The nanobody studied here covered a surface of β-strands, loops and short helical stretches on the ribonuclease P protein component of Candidatus Wolfebacteria, where nonpolar side chains lay among lysines and arginines. All structures and outcomes were computed, and none was tested by experiment.

Target sequence: MLQKFFRLPIQEWMKDKKSKTIAIKGNFFIVRKRENGKNFSRFGVLASAKVFRGAVKRNRIKRKIFEAIRVSGLCQIPGKDILISVLPVAAGLPEEKIMESLPIILEKI

Starting nanobody: QVQLQESGGGLVQAGGSLRLSCAASGNLGFVLVRGWYRQAPGKEREFVAGIFDGGDILYADSVKGRFTISRDNAKNTVYLQMNSLKPEDTAVYYCAVIRDDAGSPDGYTPYWGQGTQVTVSS

The predicted pose of the binder on its target:
Amino acid sequence: MLQKFFRLPIQEWMKDKKSKTIAIKGNFFIVRKRENGKNFSRFGVLASAKVFRGAVKRNRIKRKIFEAIRVSGLCQIPGKDILISVLPVAAGLPEEKIMESLPIILEKI
Amino acid sequence: QVQLQESGGGLVQAGGSLRLSCAASGNLGFVLVRGWYRQAPGKEREFVAGIFDGGDILYADSVKGRFTISRDNAKNTVYLQMNSLKPEDTAVYYCAVIRDDAGSPDGYTPYWGQGTQVTVSS
Repeated sequence: MLQKFFRLPIQEWMKDKKSKTIAIKGNFFIVRKRENGKNFSRFGVLASAKVFRGAVKRNRIKRKIFEAIRVSGLCQIPGKDILISVLPVAAGLPEEKIMESLPIILEKI
Repeated sequence: QVQLQESGGGLVQAGGSLRLSCAASGNLGFVLVRGWYRQAPGKEREFVAGIFDGGDILYADSVKGRFTISRDNAKNTVYLQMNSLKPEDTAVYYCAVIRDDAGSPDGYTPYWGQGTQVTVSS
């Protein structure tokens, strides 16, 4: 489980209209990054209820994404706030197919 | 703002074919996916086919091998060729553009056409 210290406060992200945001696009994810000025990175995950209708499925995909981030060690890399949005097409696919694509896009951070 | 105009729906017998068109206009910006969704009576809207920003194409399992999505970039138009139609394909088909939108709560904004009815009789 990714520690709370490394979790991006999504409400703070949404209120910040001034920071430069870089987008990295994938088929099932769009990853947005900003500089945060810290000696570590923080990660947030957006999975819309309109996309993932069941709360169980939604929470499971979020947990798998956060676990992949924890194992990758990406939070130890300084300076980035990262927001990962799960795209609507992902909801119609097996979780295994969605998760296979995640390391590819995370390598580009 | 994105505006989508669908055409090509209609009534067809099982085993028949239809070609849907979706012309897009306005500021497309950074488009993540262009594609088709459908909604049958009493069911939720479901993904049918899409062309992703990088050129990859994805089909729902239920239509794979029967439907073909394509695009004409000069006309800003996406097509759905529907072959070997079945009564189960009866639905309103919606053209969709999923636009990158960092400011939205979800990180993207979907735009929908008005829908075009496809009816497949047995």

Residues are numbered sequentially along each chain, without an antibody numbering scheme. Every change was made in the nanobody, and each variant was compared with its parent, the best design up to that point.

## Variant 1

G107F, in CDR3, was predicted to be harmful. Gly107 had made a backbone hydrogen bond to target Arg32, but with phenylalanine no reliable complex was modelled. The rigid ring may have been too bulky for this site.

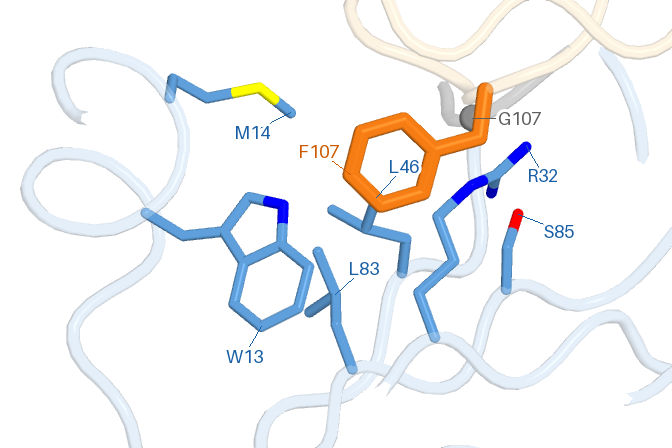
G107F near target Arg32, Leu46, Leu83 and Ser85, with the old side chain gray, the new one orange and target residues blue. These views use one predicted model apiece and draw its polar contacts as dashes; the text follows the consensus of the predictions, so the two can differ.

## Variant 2

Computed binding went down with D56Y in CDR2. Asp56 had rested against target Asn27 and hydrogen-bonded to it, whereas the tyrosine variant could not be placed confidently. A short polar side chain probably suited that amide better.

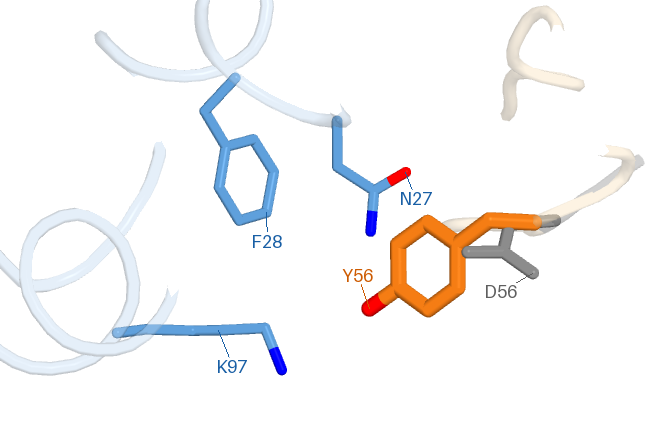
D56Y beside target Asn27 and Phe28.

## Variant 3

Together, G103V and Y108T in CDR3 were predicted to diminish binding. Gly103 had no stable contact, while Tyr108 had lain against target Leu87 and Pro88. The pose became uncertain, perhaps because threonine covered too little of that nonpolar patch, although Val103 may also have contributed.

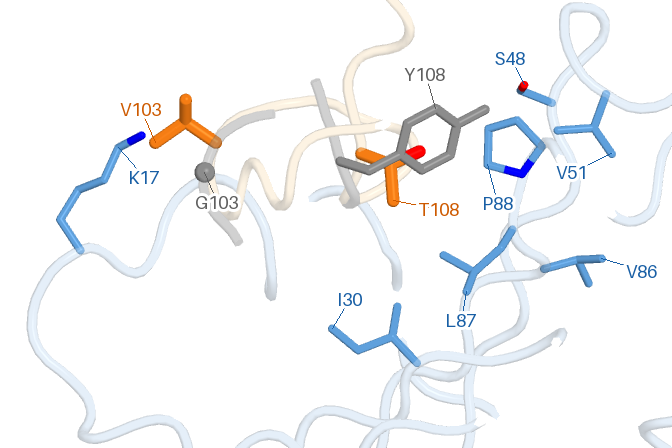
Y108T and G103V with target Val51, Leu87 and Pro88.

## Variant 4

G107L was predicted to boost binding. Leucine kept the backbone hydrogen bond to target Arg32 and added packing against Arg32, Leu46, Leu83 and Ser85. It apparently filled a largely nonpolar space that glycine left empty and phenylalanine fitted poorly.

Elsewhere, nanobody Val33 reached target Val89, while Asp100 and Ala102 lost their packing against target Ile30 and Arg32, respectively. This variant became the parent.

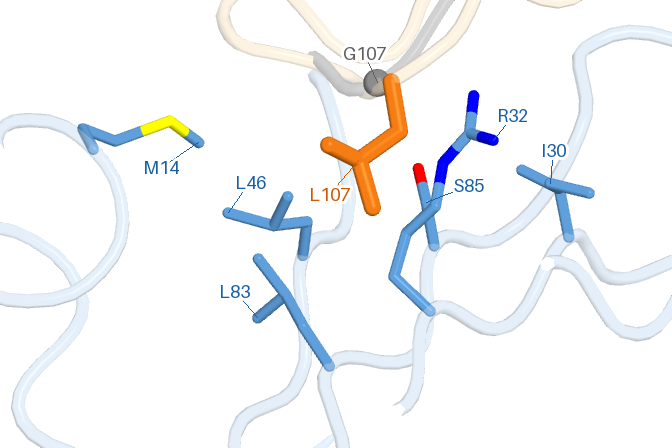
G107L among target Arg32, Leu46, Leu83 and Ser85.

## Variant 5

With S104I in CDR3, computed binding fell sharply. Ser104 had only grazed target Met14, so its contacts did not explain why the isoleucine variant lacked a dependable pose.

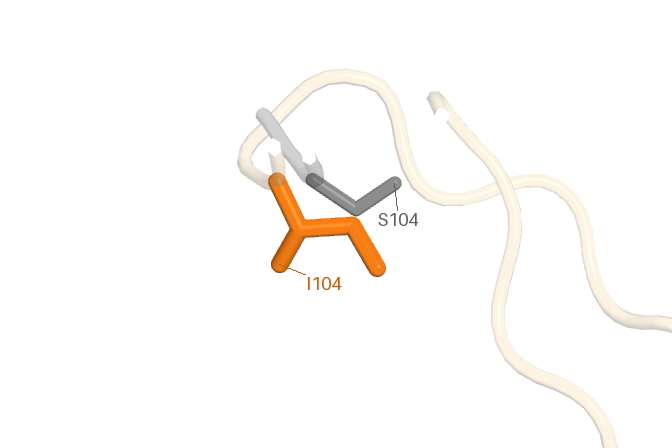
S104I, with no target residue close enough to be drawn.

## Variant 6

L32F in CDR1 and D100G in CDR3 were predicted to be very harmful in combination. Leu32 had nestled against target Lys25, Ile30 and Leu87, and Asp100 had formed a salt bridge with target Arg32. No convincing complex remained, which could reflect crowding by the ring, loss of the charge pair, or both.

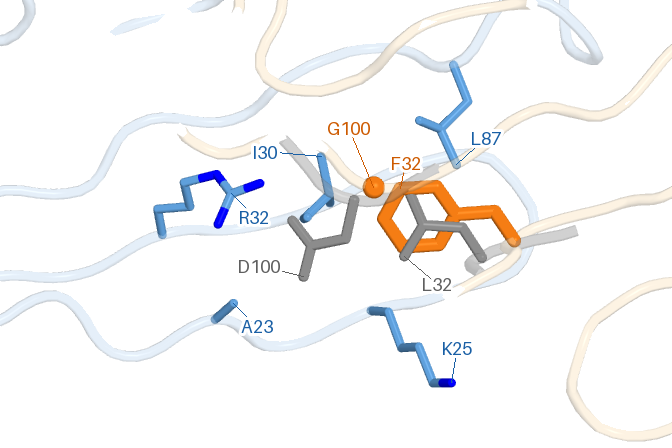
L32F and D100G near target Lys25, Ile30, Arg32 and Leu87.

## Variant 7

Pairing V33H in CDR1 with D100M lowered computed binding. His33 only brushed target Val89, which valine had packed against, and Met100 exchanged the salt bridge with target Arg32 for contact with Lys25.

Nanobody Leu32 lost target Leu87, and Leu107 lost both target Leu46 and its backbone hydrogen bond. New packing by nanobody Phe30, Phe47 and Leu107 apparently did not compensate.

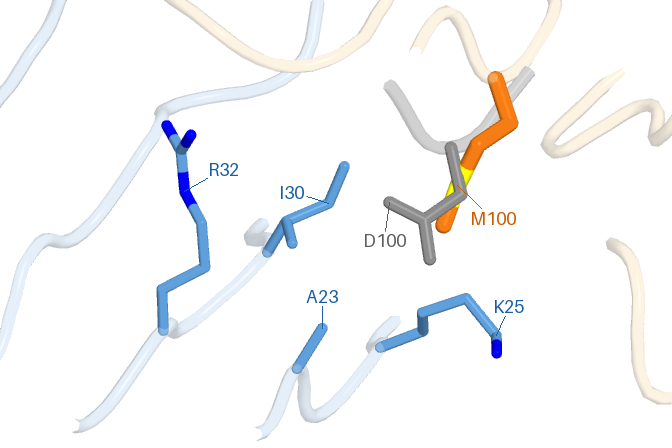
D100M near target Lys25, Ile30 and Arg32.

## Variant 8

V33W with A102D was predicted to diminish binding greatly. Val33 had met target Val89, and Ala102 had scarcely reached target Arg32. The variant had no reliable pose. Tryptophan may have overfilled the space beside Val89, but its effect could not be separated from that of the aspartate.

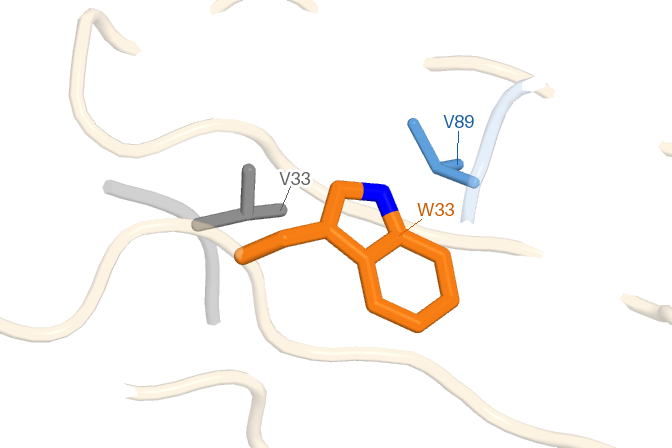
V33W beside target Val89.

## Variant 9

The CDR3 changes D106E and Y108F were predicted to be harmful. Glu106 retained the backbone hydrogen bond to target Ser85, packed against Ser48 and Lys50, and formed a salt bridge with Lys50. Phe108 added target Val51 to Leu87 and Pro88. Against these gains, nanobody Leu107 lost its hydrogen bond to target Arg32, and the contacts gave no clear reason for the decline.

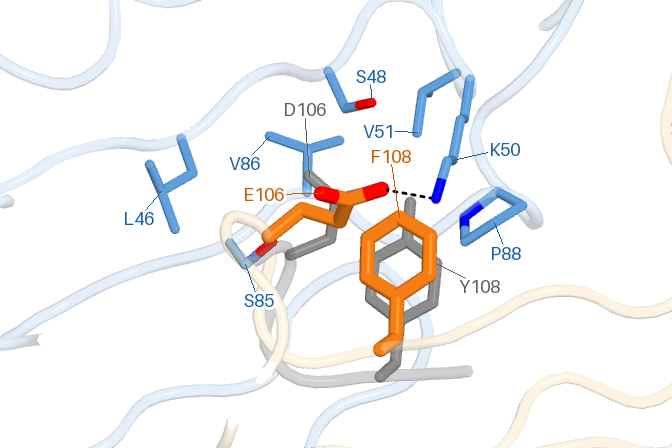
Y108F and D106E near target Ser48, Lys50, Val51 and Pro88.

## Variant 10

D100E with Y108W left computed binding essentially unchanged. The longer Glu100 formed salt bridges with both Lys25 and Arg32 of the target and packed against Ile30 and Arg32. Trp108 extended tyrosine's contacts to target Lys50 and Val51, and hydrogen-bonded to Ser85 and the Val86 backbone.

Nanobody Asp106 gained a hydrogen bond to target Ser48, but Leu107 again lost its bond to Arg32. The richer interface brought no net advantage, and the parent was retained.

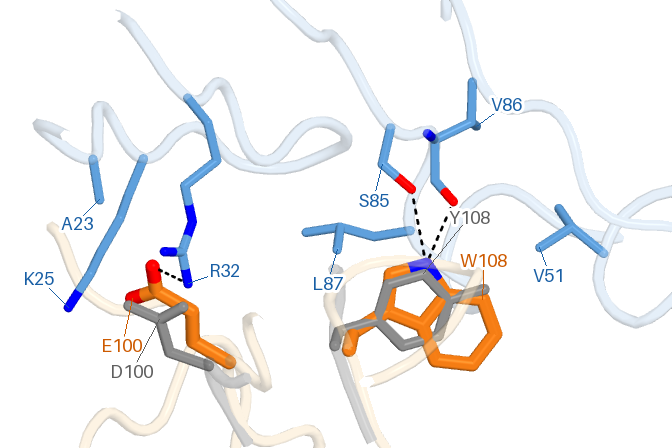
Y108W and D100E with target Lys25, Arg32, Val51, Ser85 and Val86.

## Variant 11

Computed binding dropped steeply with I98W and Y108G in CDR3. Both original residues had contacted target Pro88, and Tyr108 also Leu87. No trustworthy pose emerged, plausibly because glycine uncovered this patch or tryptophan crowded it.

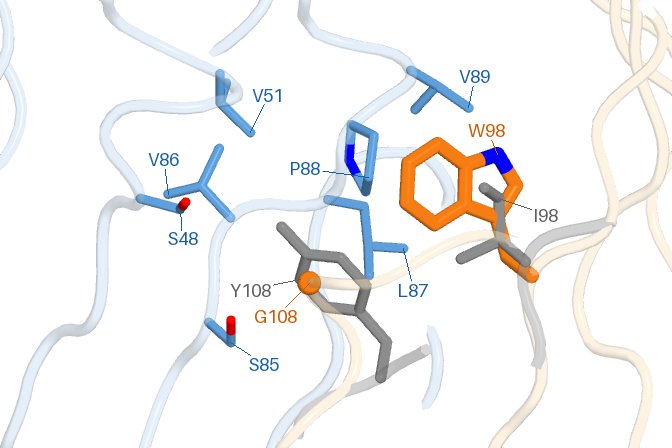
Y108G and I98W laid onto the earlier design's pose, near target Leu87, Pro88 and Val89.

## Variant 12

A102V was predicted to diminish binding. Valine packed against target Arg32, which alanine had hardly reached, and no other contact changed. The contacts therefore left the result unexplained.

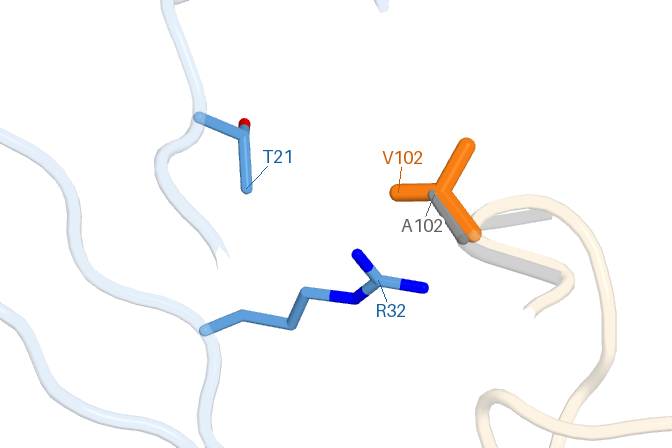
A102V near target Thr21 and Arg32.

## Variant 13

G54N in CDR2, together with I98V, was predicted to be helpful. Asn54 lightly touched target Asn27, where glycine had no steady contact, and the smaller Val98 still lay against target Pro88. Nanobody Val33 lost its packing with target Val89, and Tyr37 lost its hydrogen bond to that residue's backbone. The contacts did not account for the gain, and neither change could be credited alone. Both were carried forward.

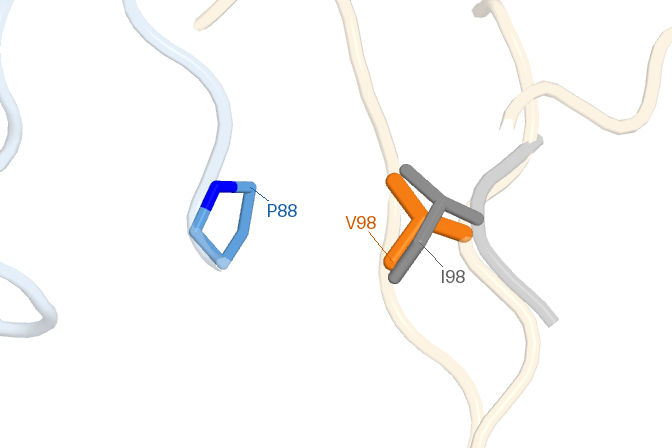
I98V beside target Pro88.

## Variant 14

On its own, Y108W was predicted to be harmless, with no clear benefit. The indole again covered target Lys50, Val51, Leu87 and Pro88, with hydrogen bonds to Ser85 and the Val86 backbone. Nanobody Asp106 gained a hydrogen bond to target Ser48 and a salt bridge with Lys50. The site seemed to accept either aromatic residue, and the parent kept tyrosine.

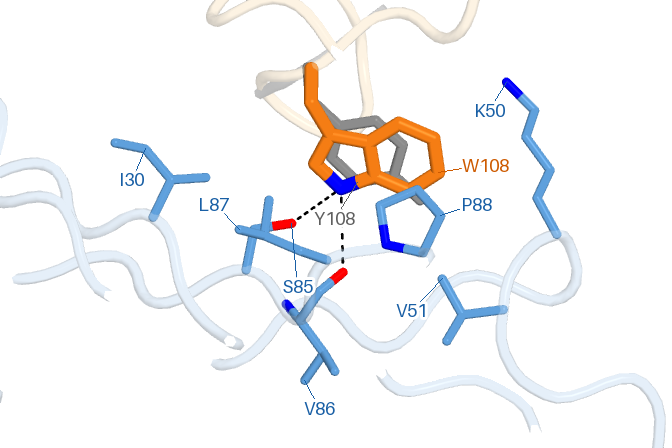
Y108W among target Lys50, Val51, Ser85, Val86, Leu87 and Pro88.

## Variant 15

L107D and Y108R were predicted to be severely harmful. Leu107 had packed against target Arg32, Leu46, Leu83 and Ser85, and Tyr108 against Leu87 and Pro88. With both replaced by charged residues, the pose was no longer credible, probably because burying charges against nonpolar groups is costly.

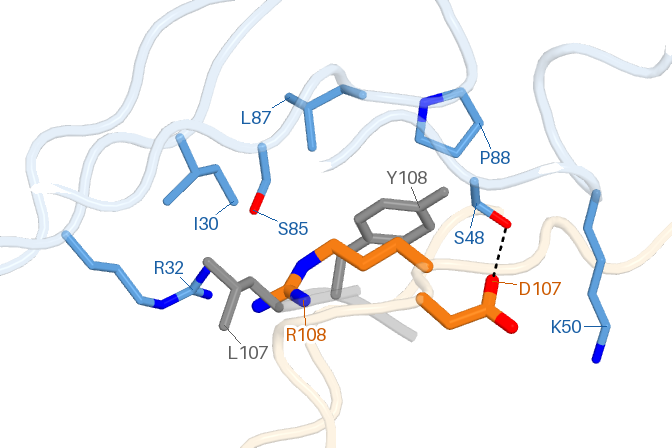
Y108R and L107D near target Arg32, Ser85, Leu87 and Pro88.

## Variant 16

F30M in CDR1 with F52V in CDR2 brought computed binding down. Met30 met target Lys25 more fully than phenylalanine had, but Val52 kept only target Asn27 and lost Phe28 and Val89. Nanobody Asp53 gained a salt bridge with target Lys25, and Asn54 a hydrogen bond to target Asn27. The lost aromatic packing may have outweighed these exposed polar contacts.

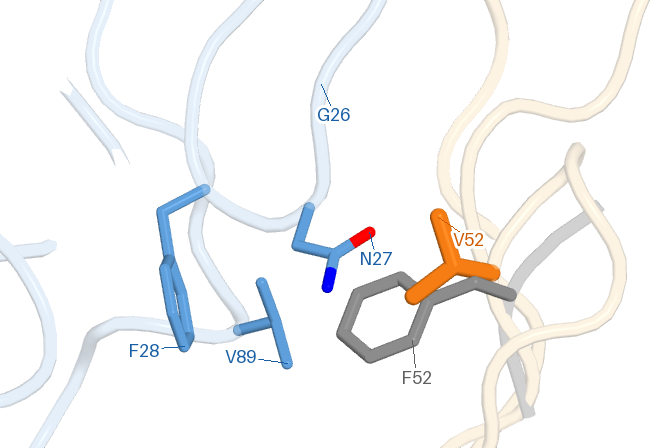
F52V near target Asn27, Phe28 and Val89.

## Variant 17

Combining L107D with Y108W was predicted to diminish binding markedly. No reliable pose preserved the packing that Leu107 and Tyr108 had supplied. Since Y108W alone was tolerated in this parent, the aspartate was the likely cause. A carboxylate would poorly suit target Leu46 and Leu83, even with Arg32 nearby.

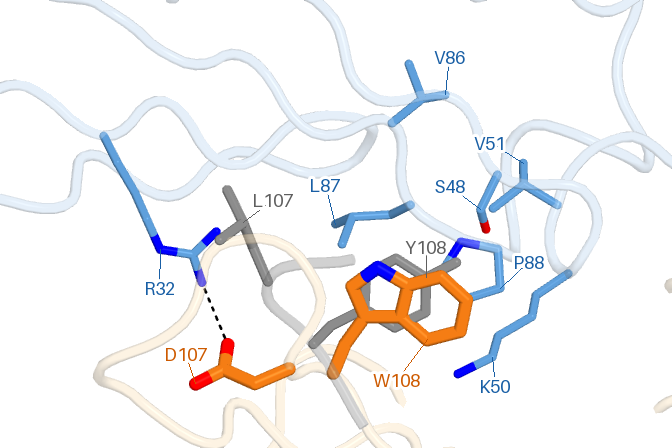
Y108W and L107D near target Arg32, Val51, Leu87 and Pro88.

## Variant 18

Computed binding went up when V31I in CDR1 accompanied Y108W. Trp108 and Asp106 made the same gains as in variant 14, while neither valine nor isoleucine at position 31 contacted the target steadily. The comparison pointed to Ile31, at least alongside Trp108. The contacts did not explain its effect, which may have been indirect. Both changes entered the parent.

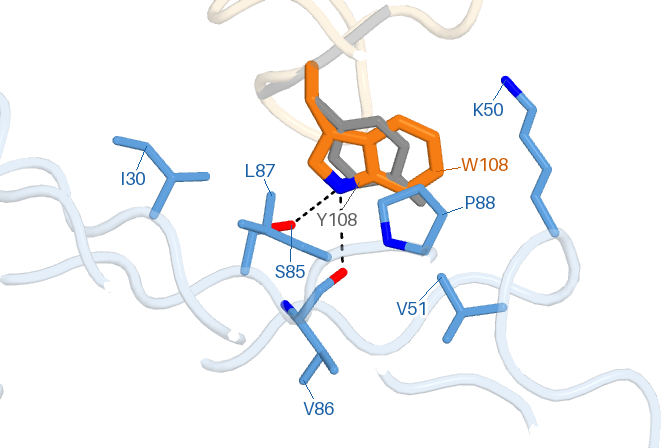
Y108W with target Lys50, Val51, Ser85, Val86, Leu87 and Pro88.

## Variant 19

L58V in CDR2 and P110E in CDR3 were jointly predicted to boost binding. Val58 kept target Leu93 but gave up Phe28, and Glu110 reached target Pro88, which the nanobody's proline had not steadily touched. Framework Phe47 gained contacts with target Gly92 and Leu93. Closer seating against this helical stretch may have helped, although neither change was tried alone. Both were kept.

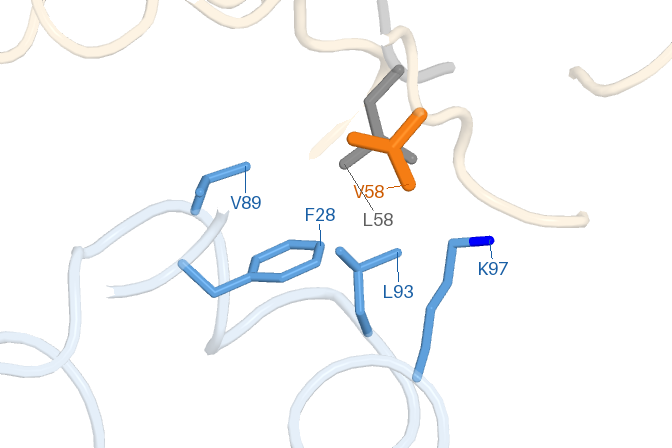
L58V near target Phe28, Val89 and Leu93.

## The resulting design

Variant 19 was the best design overall, with a confidently modelled interface and far better predicted binding than the starting nanobody. It carried V31I, G54N, L58V, I98V, G107L, Y108W and P110E.

Final nanobody: QVQLQESGGGLVQAGGSLRLSCAASGNLGFILVRGWYRQAPGKEREFVAGIFDNGDIVYADSVKGRFTISRDNAKNTVYLQMNSLKPEDTAVYYCAVVRDDAGSPDLWTEYWGQGTQVTVSS

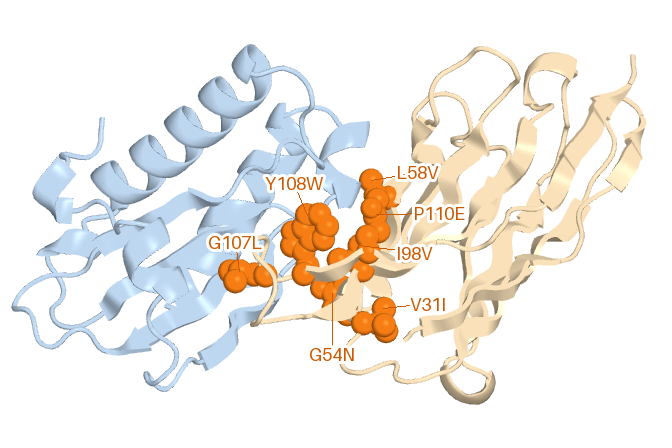
The final complex, with the target pale blue, the nanobody pale orange and side chains that differ from the start as orange spheres.

## What the target wants from a binder

The predictions favored a nonpolar core centred on CDR3. The clearest preference was for leucine at nanobody position 107, against target Leu46 and Leu83, rather than glycine, phenylalanine or aspartate. Position 108 suited tyrosine or tryptophan over target Leu87 and Pro88, with a modest aliphatic residue at 98 beside it. The best designs also kept Leu32 against target Ile30 and Leu87, and Phe47 and Phe52 around target Val89.

Around this core, the favored design paired acids with the target's basic residues: nanobody Glu44 with Arg53, Asp100 with Arg32 and Asp106 with Lys50. Short polar residues at 54 and 56 hydrogen-bonded to target Asn27.

The predictions disfavored bulk at 56 and β-branched replacements at 102 and 104. On the weaker evidence of paired changes, they also disfavored rings at 32 and 33, a smaller residue at 52, loss of the acid at 100, and small or charged residues at 108. Added contacts alone did not reliably raise computed binding.